A binder for this ArsR family transcriptional regulator from Desulfovibrionaceae must recognize a chemically mixed site, where a helical surface runs into a stretch of loop. Nonpolar side chains lie among lysines and glutamates, so burying the first kind risks stripping water from the second without offering a polar partner in return.

Target sequence: MAEKKGFDPDKLRTLIENGKTFSEIKDELDIAPATLKSHLLKLIQLDGKVYEIPEMGTRSFNPKVTKNGLKLSKQKVDALGFTEGKQVKIEKIADGEIKITQLD

Starting nanobody (VHH): EVQLVESGGGLVQPGGSLRLSCAASGRTSSVRFMGWYRQAPGKGRELVAGILTRNDFTGYADSVKGRFTISRDNAKNTLYLQMNSLRPEDTAVYYCAFLDSRSTGGVGDPGSYWGQGTLVTVSS

In silico complex, binder last:
Amino acid sequence: MAEKKGFDPDKLRTLIENGKTFSEIKDELDIAPATLKSHLLKLIQLDGKVYEIPEMGTRSFNPKVTKNGLKLSKQKVDALGFTEGKQVKIEKIADGEIKITQLD
Amino acid sequence: EVQLVESGGGLVQPGGSLRLSCAASGRTSSVRFMGWYRQAPGKGRELVAGILTRNDFTGYADSVKGRFTISRDNAKNTLYLQMNSLRPEDTAVYYCAFLDSRSTGGVGDPGSYWGQGTLVTVSS
Repeated sequence: MAEKKGFDPDKLRTLIENGKTFSEIKDELDIAPATLKSHLLKLIQLDGKVYEIPEMGTRSFNPKVTKNGLKLSKQKVDALGFTEGKQVKIEKIADGEIKITQLD
Repeated sequence: EVQLVESGGGLVQPGGSLRLSCAASGRTSSVRFMGWYRQAPGKGRELVAGILTRNDFTGYADSVKGRFTISRDNAKNTLYLQMNSLRPEDTAVYYCAFLDSRSTGGVGDPGSYWGQGTLVTVSS
């Protein structure tokens, strides 16, 4: 039962604000993935504010390009903050990179 | 605005189960975090379980891990907490909270939405 790395909210907050990924934060804090997830919840509670870490759970979030194109499920679209019935703007940033913005 | 109404609380014996529901009205597409909190008499409000809505990551307080399961149904705009193997120390008023991208760090701030609470009593 070696879970007892101390919760350091200031360091965790700083790493998140600097755009570090889940793997980078885990390695820099030298904690298990489950511990980092627990600390993220504690930070959300402490600040009353949403924090999100890049690449957390990315395998289930990453749809695959197929012969039928690129599809996002309704659940993923909702989770990404898009509203049913609204149009979106798609902008190419670079080859293989796009930005999708909801239009009013 | 988002309005939240909890239900499903009640009296249950130790070892029993309850399922809490949090029905949301209004538009929740900008909500980034959905959580269940609890407050026992004379104690502070503690986060029990939460969902990050953009990647469906779930997390639990150590005290409930393995016994409680948080879930949601986006079509019904409803958050759930399945509570199994209940213990007397789980006795509390349970609150749901939704936080959107505007939340600024305080309970009651813009972008933070709370229900009225539902009482869970675990007693023989």

Both chains are numbered sequentially, with no antibody numbering scheme. All structures and binding outcomes here are computer predictions, and none is measured.

Initially, binder Phe33, Leu47 and Phe57 cover the target's helical Lys37, Leu41, Ile44 and Gln45. Binder Arg32 and Leu99 meet target Val50 in the loop, and binder Arg54 forms a salt bridge with target Glu52. This nanobody is the first working design, and each new design is built from, and compared with, the best so far.

## Design 1: positions 29 and 52

Ser29→Gly/Leu52→Gln is predicted to weaken binding. The variant cannot be placed reliably. Leu52, in CDR2, lies at the fringe of target Leu40, Ile44, Val50 and Tyr51, largely nonpolar surroundings that may suit an amide poorly, though the CDR1 substitution could also contribute.

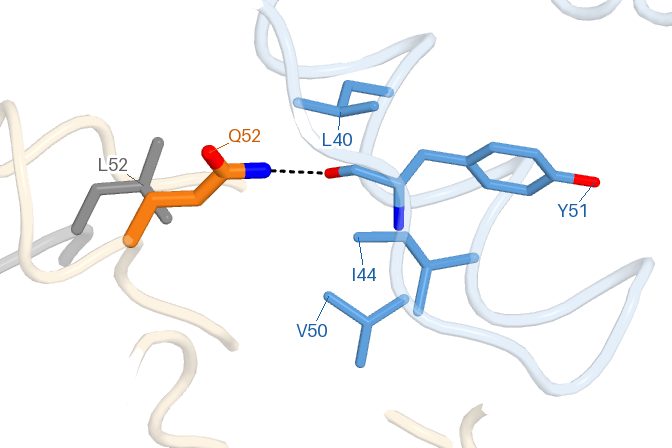
Leu52→Gln near target Leu40, Ile44, Val50 and Tyr51, with the old side chain gray, the new one orange and the target blue. Here and below, any dashes link polar atoms that lie close in one sampled model; the text goes by what most predictions agree on, which may be fewer bonds.

## Design 2: positions 53, 54 and 112

Thr53→Leu/Arg54→His/Ser112→Thr ranks about level with the working design and is not kept. His54 rests against target Glu52 without the salt bridge, while Leu53 and Thr112 find no stable partner. Binder Asn55 loses its hydrogen bond to target Met56, but binder Leu52 gains contact with target Leu40, perhaps in compensation.

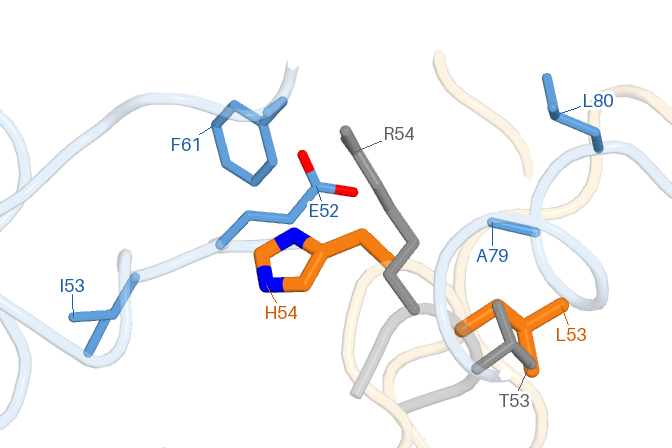
Arg54→His and Thr53→Leu near target Glu52, Phe61 and Ala79.

## Design 3: positions 27, 33 and 57

Arg27→Pro/Phe33→Trp/Phe57→Trp comes out ahead in the prediction and becomes the working design. Both indoles keep the phenylalanines' contacts and extend them: Trp33 in CDR1 adds target Val50, and Trp57 in CDR2 adds target Leu40 and Leu41. Greater nonpolar burial is the likely explanation, since position 27 makes no steady contact.

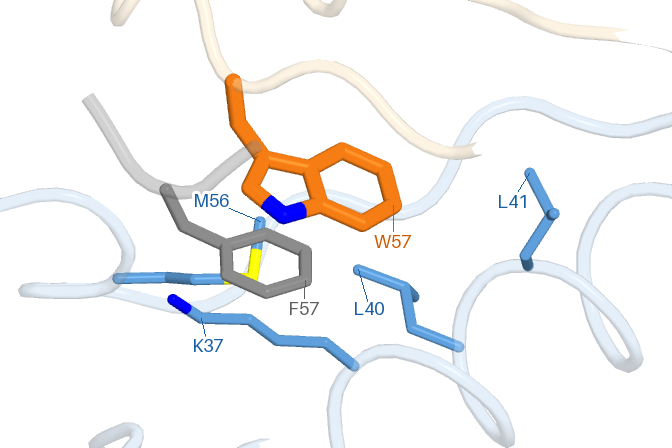
Phe57→Trp against target Lys37, Leu40, Leu41 and Met56.

## Design 4: positions 57 and 103

Trp57→Met/Ser103→Phe ranks much lower. No dependable binding mode emerges. The pair removes a ring that spans the target helix and adds bulk in CDR3, where serine only grazes target Gly48 and Lys49. Either could be responsible.

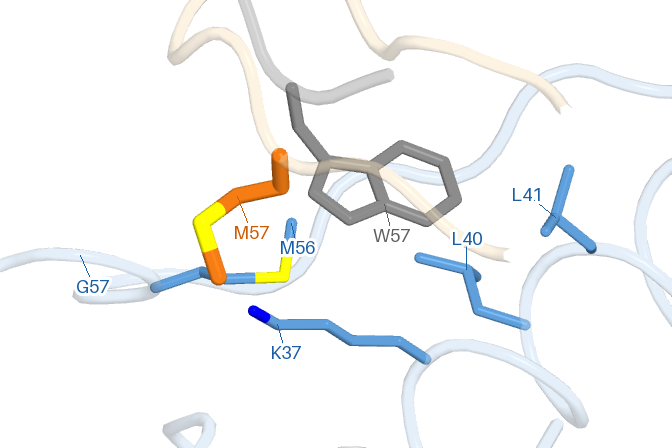
Trp57→Met near target Lys37, Leu40, Leu41 and Met56.

## Design 5: positions 32, 54 and 103

Arg32→His/Arg54→Tyr/Ser103→Tyr is expected to hurt severely. The binder's placement becomes uncertain. In the working design both arginines form salt bridges with target Glu52, and neither replacement is reliably charged. A ring at position 103, shared with design 4, is another possible cause.

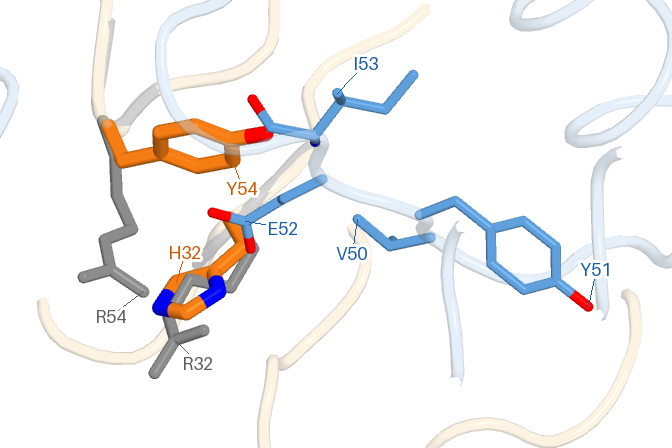
Arg54→Tyr and Arg32→His near target Val50 and Glu52, overlaid on the earlier pose.

## Design 6: positions 59, 100 and 103

Gly59→Arg/Asp100→Met/Ser103→Gly falls behind in the prediction. The nanobody docks differently: Arg59 reaches target Ile16 and the backbone of target Glu52, while the backbones of Met100 and Gly103 bond to target Lys20. A long cation may fit poorly where Gly59 skirts target Leu41.

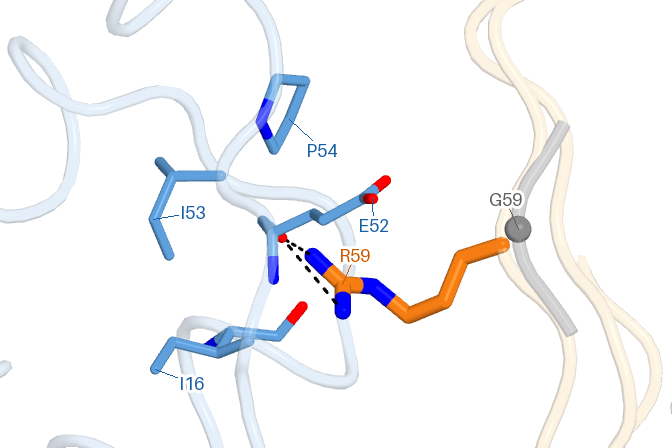
Gly59→Arg near target Ile16 and Glu52, with the old binder overlaid on the new pose.

## Design 7: positions 32, 54 and 105

With Arg32→Lys/Arg54→Lys/Gly105→Thr, predicted binding weakens. The complex is left unresolved. Lysine preserves charge but lacks the flat, multiply donating guanidinium that engages target Glu52. Threonine might also disturb the backbone hydrogen bond between binder Gly105 and target Gly48.

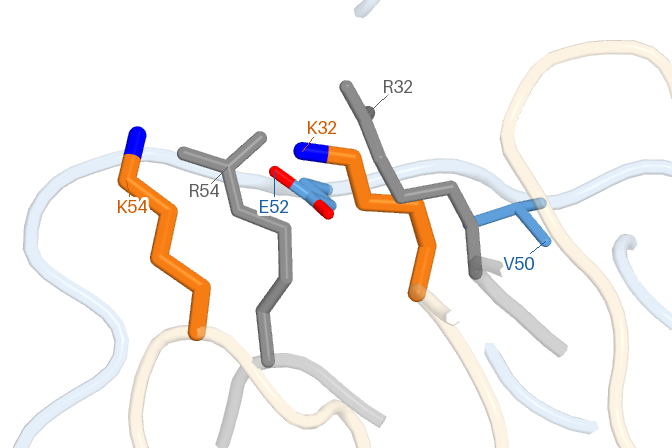
Arg32→Lys and Arg54→Lys near target Val50 and Glu52.

## Design 8: positions 99 and 104

Leu99→Val/Thr104→Glu is expected to help, and both CDR3 substitutions are carried forward. Where threonine only brushes the target loop, Glu104 forms a salt bridge with target Lys49 and a backbone hydrogen bond with target Val50, plausibly explaining the gain. Val99 keeps leucine's contact with that valine. The pose shifts, bringing binder Leu52 against target Glu52 and drawing binder Trp33 off target Leu41.

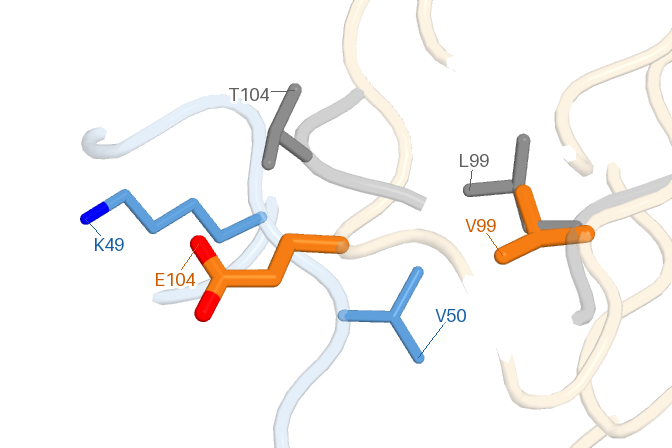
Thr104→Glu and Leu99→Val at target Lys49 and Val50, with the old binder overlaid on the new pose.

## Design 9: positions 52, 56 and 57

Leu52→Ile/Asp56→Asn/Trp57→Tyr comes out far behind in the prediction. No credible complex is obtained. Asp56 has no steady partner to lose, so suspicion falls on the β-branch at 52, beside target Glu52, or the smaller, hydroxyl-bearing ring at 57, beside target Leu40 and Leu41.

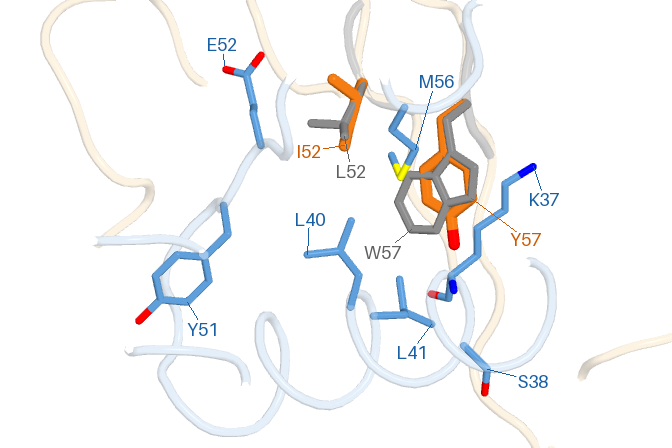
Trp57→Tyr and Leu52→Ile near target Leu40, Leu41 and Glu52, overlaid on the earlier pose.

## Design 10: positions 54, 105 and 106

Arg54→Ile/Gly105→Ser/Gly106→Ser ranks far lower. Ser106 gains a hydrogen bond to the backbone of target Gly48, and Ser105 stays peripheral. However, both Ile54 and binder Leu52 lose contact with target Glu52. Leaving that carboxylate without its salt bridge probably outweighs the new bond.

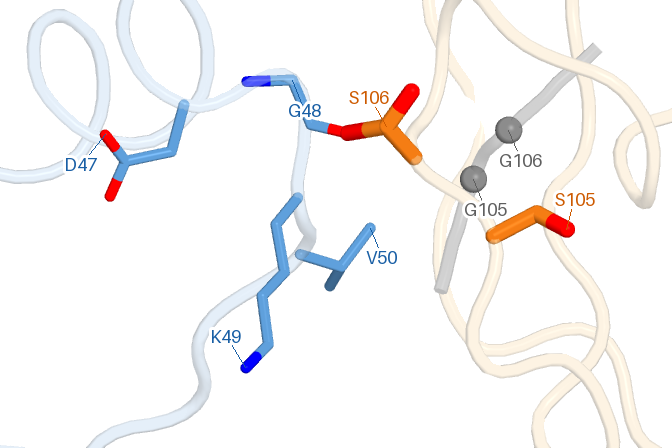
Gly106→Ser and Gly105→Ser beside target Asp47 to Val50.

## Design 11: positions 33 and 106

Trp33→Leu/Gly106→Arg is expected to hurt. Leucine retains target Val50 but no longer reaches target Ile44, and Arg106 merely skims the loop. As the pose shifts, binder Arg32, Leu52 and Trp57 also lose contacts, suggesting that the indole helps seat its neighbors.

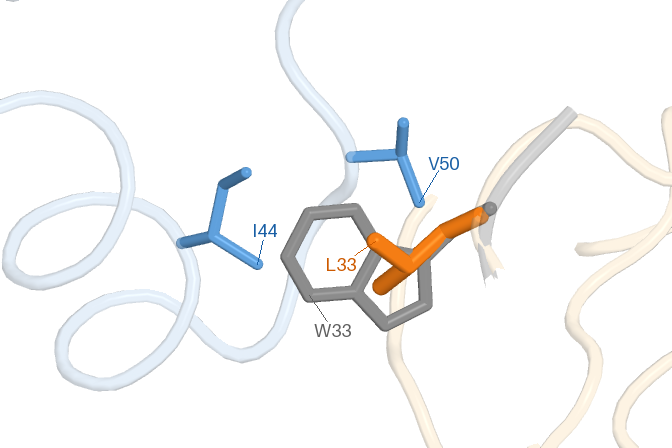
Trp33→Leu near target Ile44 and Val50, with the old binder overlaid on the new pose.

## Design 12: positions 59 and 105

Gly59→Leu/Gly105→His is predicted to strengthen binding and gives the next working design. Leu59 in CDR2 covers target Lys37, Leu40 and Leu41, a surface that glycine leaves open, and is the likelier contributor because His105 stays marginal. In the shifted pose, binder Trp57 leaves target Leu41 for target Phe22 and Ile53, and framework Asp62 hydrogen-bonds to target Ser38.

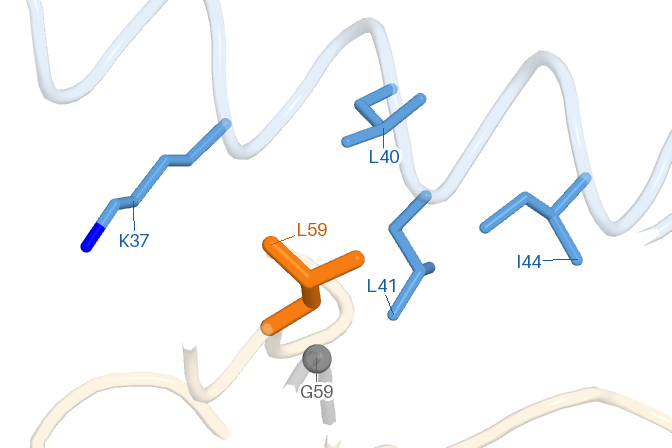
Gly59→Leu against target Lys37, Leu40 and Leu41.

## Design 13: positions 57, 58 and 101

Trp57→Met/Thr58→Ile/Ser101→Glu ranks higher, and all three are retained. Met57 keeps only target Phe22 among tryptophan's partners, Ile58 remains peripheral, and Glu101 has no steady contact. The gain may lie with neighboring binder residues: Leu52 regains target Glu52, Arg54 meets target Phe61, and Asn55 bonds to the backbone of target Ile53. Unlike in design 4, Leu59 now covers the helix, which may make the indole dispensable.

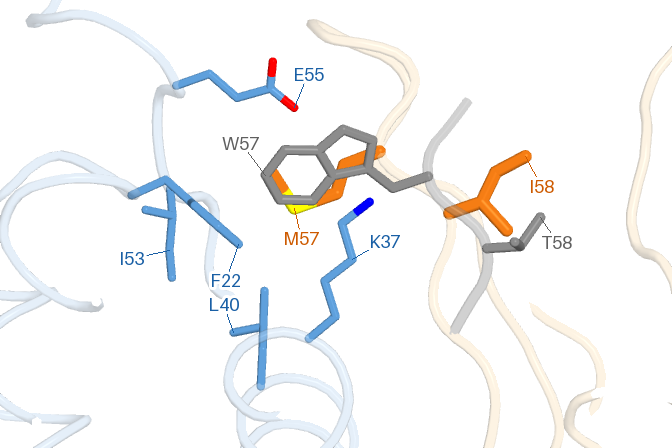
Trp57→Met and Thr58→Ile near target Phe22, Lys37, Leu40 and Ile53.

## Design 14: positions 58 and 59

Ile58→Lys/Leu59→Gly is predicted to weaken binding sharply. Neither new residue does more than graze target Leu41, so leucine's helical patch is vacated, the probable cause. The pose shifts, and the binder's framework Arg45 and Leu47 lose contacts with target Gln45 and Ile44, respectively.

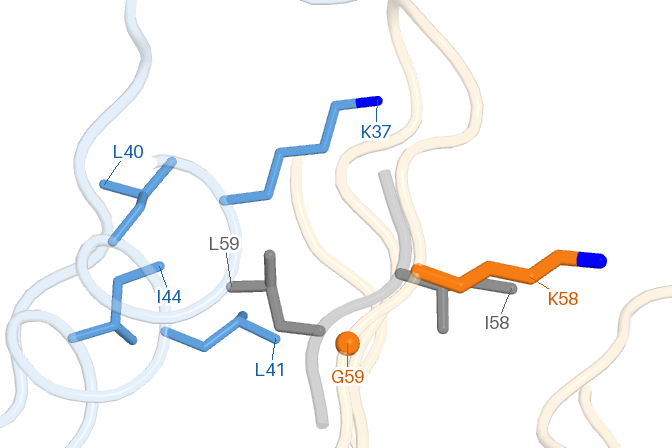
Leu59→Gly and Ile58→Lys near target Lys37, Leu40 and Leu41.

## Design 15: positions 52 and 59

For Leu52→Pro/Leu59→Tyr, the prediction drops far behind the working design. No trustworthy pose results. Proline removes a backbone donor and may distort CDR2 beside target Glu52, while tyrosine may be too long for leucine's place on the target helix.

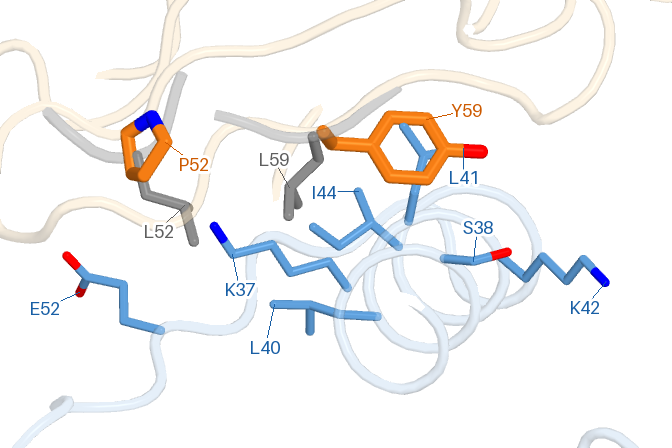
Leu59→Tyr and Leu52→Pro near target Lys37, Leu41 and Glu52, overlaid on the earlier pose.

## Design 16: positions 32 and 109

Arg32→Phe/Asp109→Asn leaves predicted binding essentially unchanged and is not adopted. Phe32 gives up arginine's hydrogen bond to the backbone of target Val50 but lies against both that residue and target Glu52, apparently an even trade. Binder Val99 loses its contact, and position 109 stays unengaged.

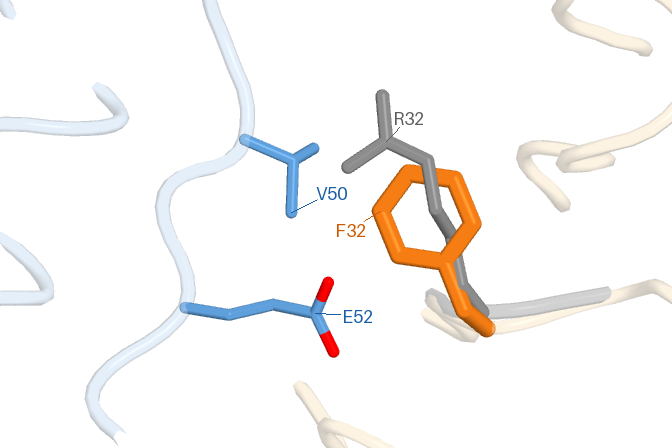
Arg32→Phe near target Val50 and Glu52, with the old binder overlaid on the new pose.

## Design 17: positions 52 and 59

Leu52→Gln/Leu59→Ile ranks well below the working design, by a wide margin. Local contacts do not explain this: Ile59 keeps leucine's partners, and Gln52 adds a hydrogen bond to the backbone of target Ile53. The cost may be indirect, as binder Arg32 leaves target Val50 and binder Leu47 loses side-chain contact with target Gln45.

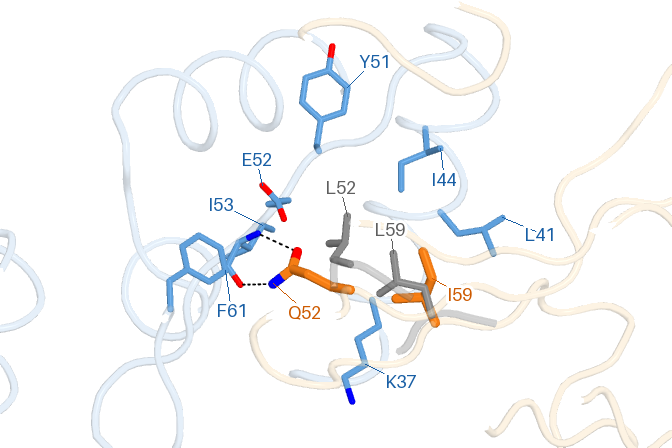
Leu59→Ile and Leu52→Gln near target Lys37, Leu41, Glu52 and Ile53.

## Design 18: positions 29, 59 and 99

Ser29→Thr/Leu59→Ser/Val99→Thr is expected to hurt greatly. The binder finds no well-defined position. Hydroxyl-bearing residues replace the nonpolar partners of target Leu40, Leu41 and Val50, presumably sacrificing hydrophobic burial, whereas Ser29 has no stable contact to lose.

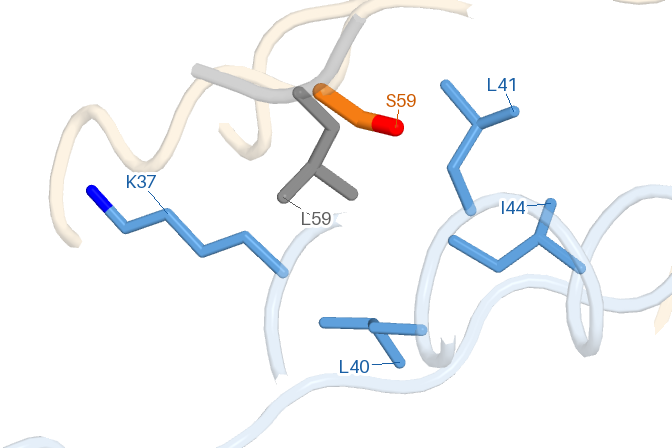
Leu59→Ser near target Lys37, Leu40 and Leu41, overlaid on the earlier pose.

## Design 19: positions 53, 55 and 59

Thr53→Ile/Asn55→His/Leu59→Phe finishes far behind in the prediction. Phe59 keeps leucine's partners, and position 53 loses only a glancing contact. His55 exchanges target Ile53 and Phe61 for hydrogen bonds to target Glu52 and Met56. The pose shifts, separating binder Arg54 from target Phe61 and binder Met57 from target Phe22, losses that may outweigh the new bonds.

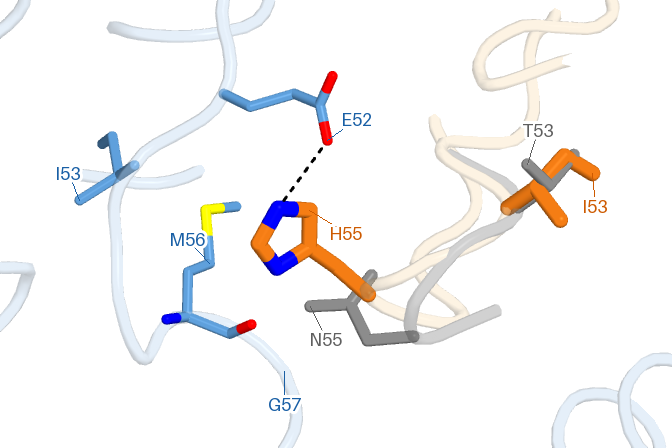
Asn55→His and Thr53→Ile near target Glu52, Ile53 and Met56, with the old binder overlaid on the new pose.

## The resulting interface

Design 13 is the best overall, with a confidently modelled interface and a predicted ranking far above the start. It carries Arg27→Pro/Phe33→Trp/Phe57→Met/Thr58→Ile/Gly59→Leu/Leu99→Val/Ser101→Glu/Thr104→Glu/Gly105→His.

Final sequence: EVQLVESGGGLVQPGGSLRLSCAASGPTSSVRWMGWYRQAPGKGRELVAGILTRNDMILYADSVKGRFTISRDNAKNTLYLQMNSLRPEDTAVYYCAFVDERSEHGVGDPGSYWGQGTLVTVSS

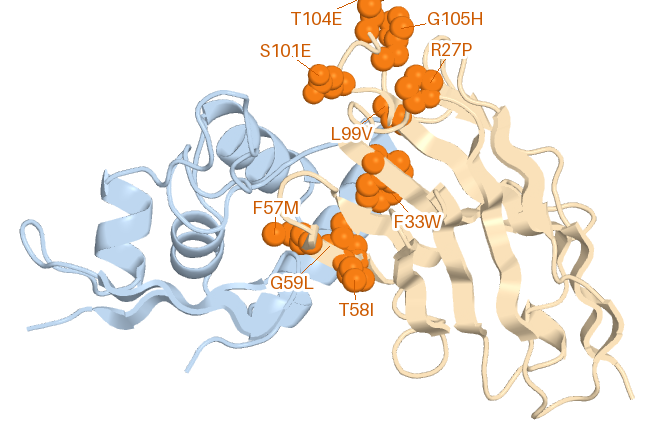
The final complex, with the target pale blue, the binder pale orange and side chains that differ from the start as orange spheres.

Because substitutions are never tested singly, individual preferences remain inferences. On the target's helical surface, the predictions favor nonpolar coverage: binder Leu59 over Lys37, Leu40 and Leu41, binder Leu47 over Leu41, Ile44 and Gln45, and a flexible binder Met57 against Phe22. Binder Trp33 bridges target Ile44 and Val50, the latter also met by binder Val99 and Arg32, where phenylalanine appears tolerable.

Around this core they favor polar partners. Binder Arg54 pairs with target Glu52, Asn55 bonds to the target's Ile53 backbone, Asp56 to target Asn62, and Asp62 to target Ser38 and Lys42. Binder Glu104 pairs with target Lys49 when introduced, although that contact is not among those of the final model.

The predictions argue against replacing binder Leu52 or Leu59, even with isoleucine, since every design that does so ranks lower. They also disfavor shrinking Trp33, placing an aromatic ring at 103, and exchanging Arg54 for a residue that abandons target Glu52.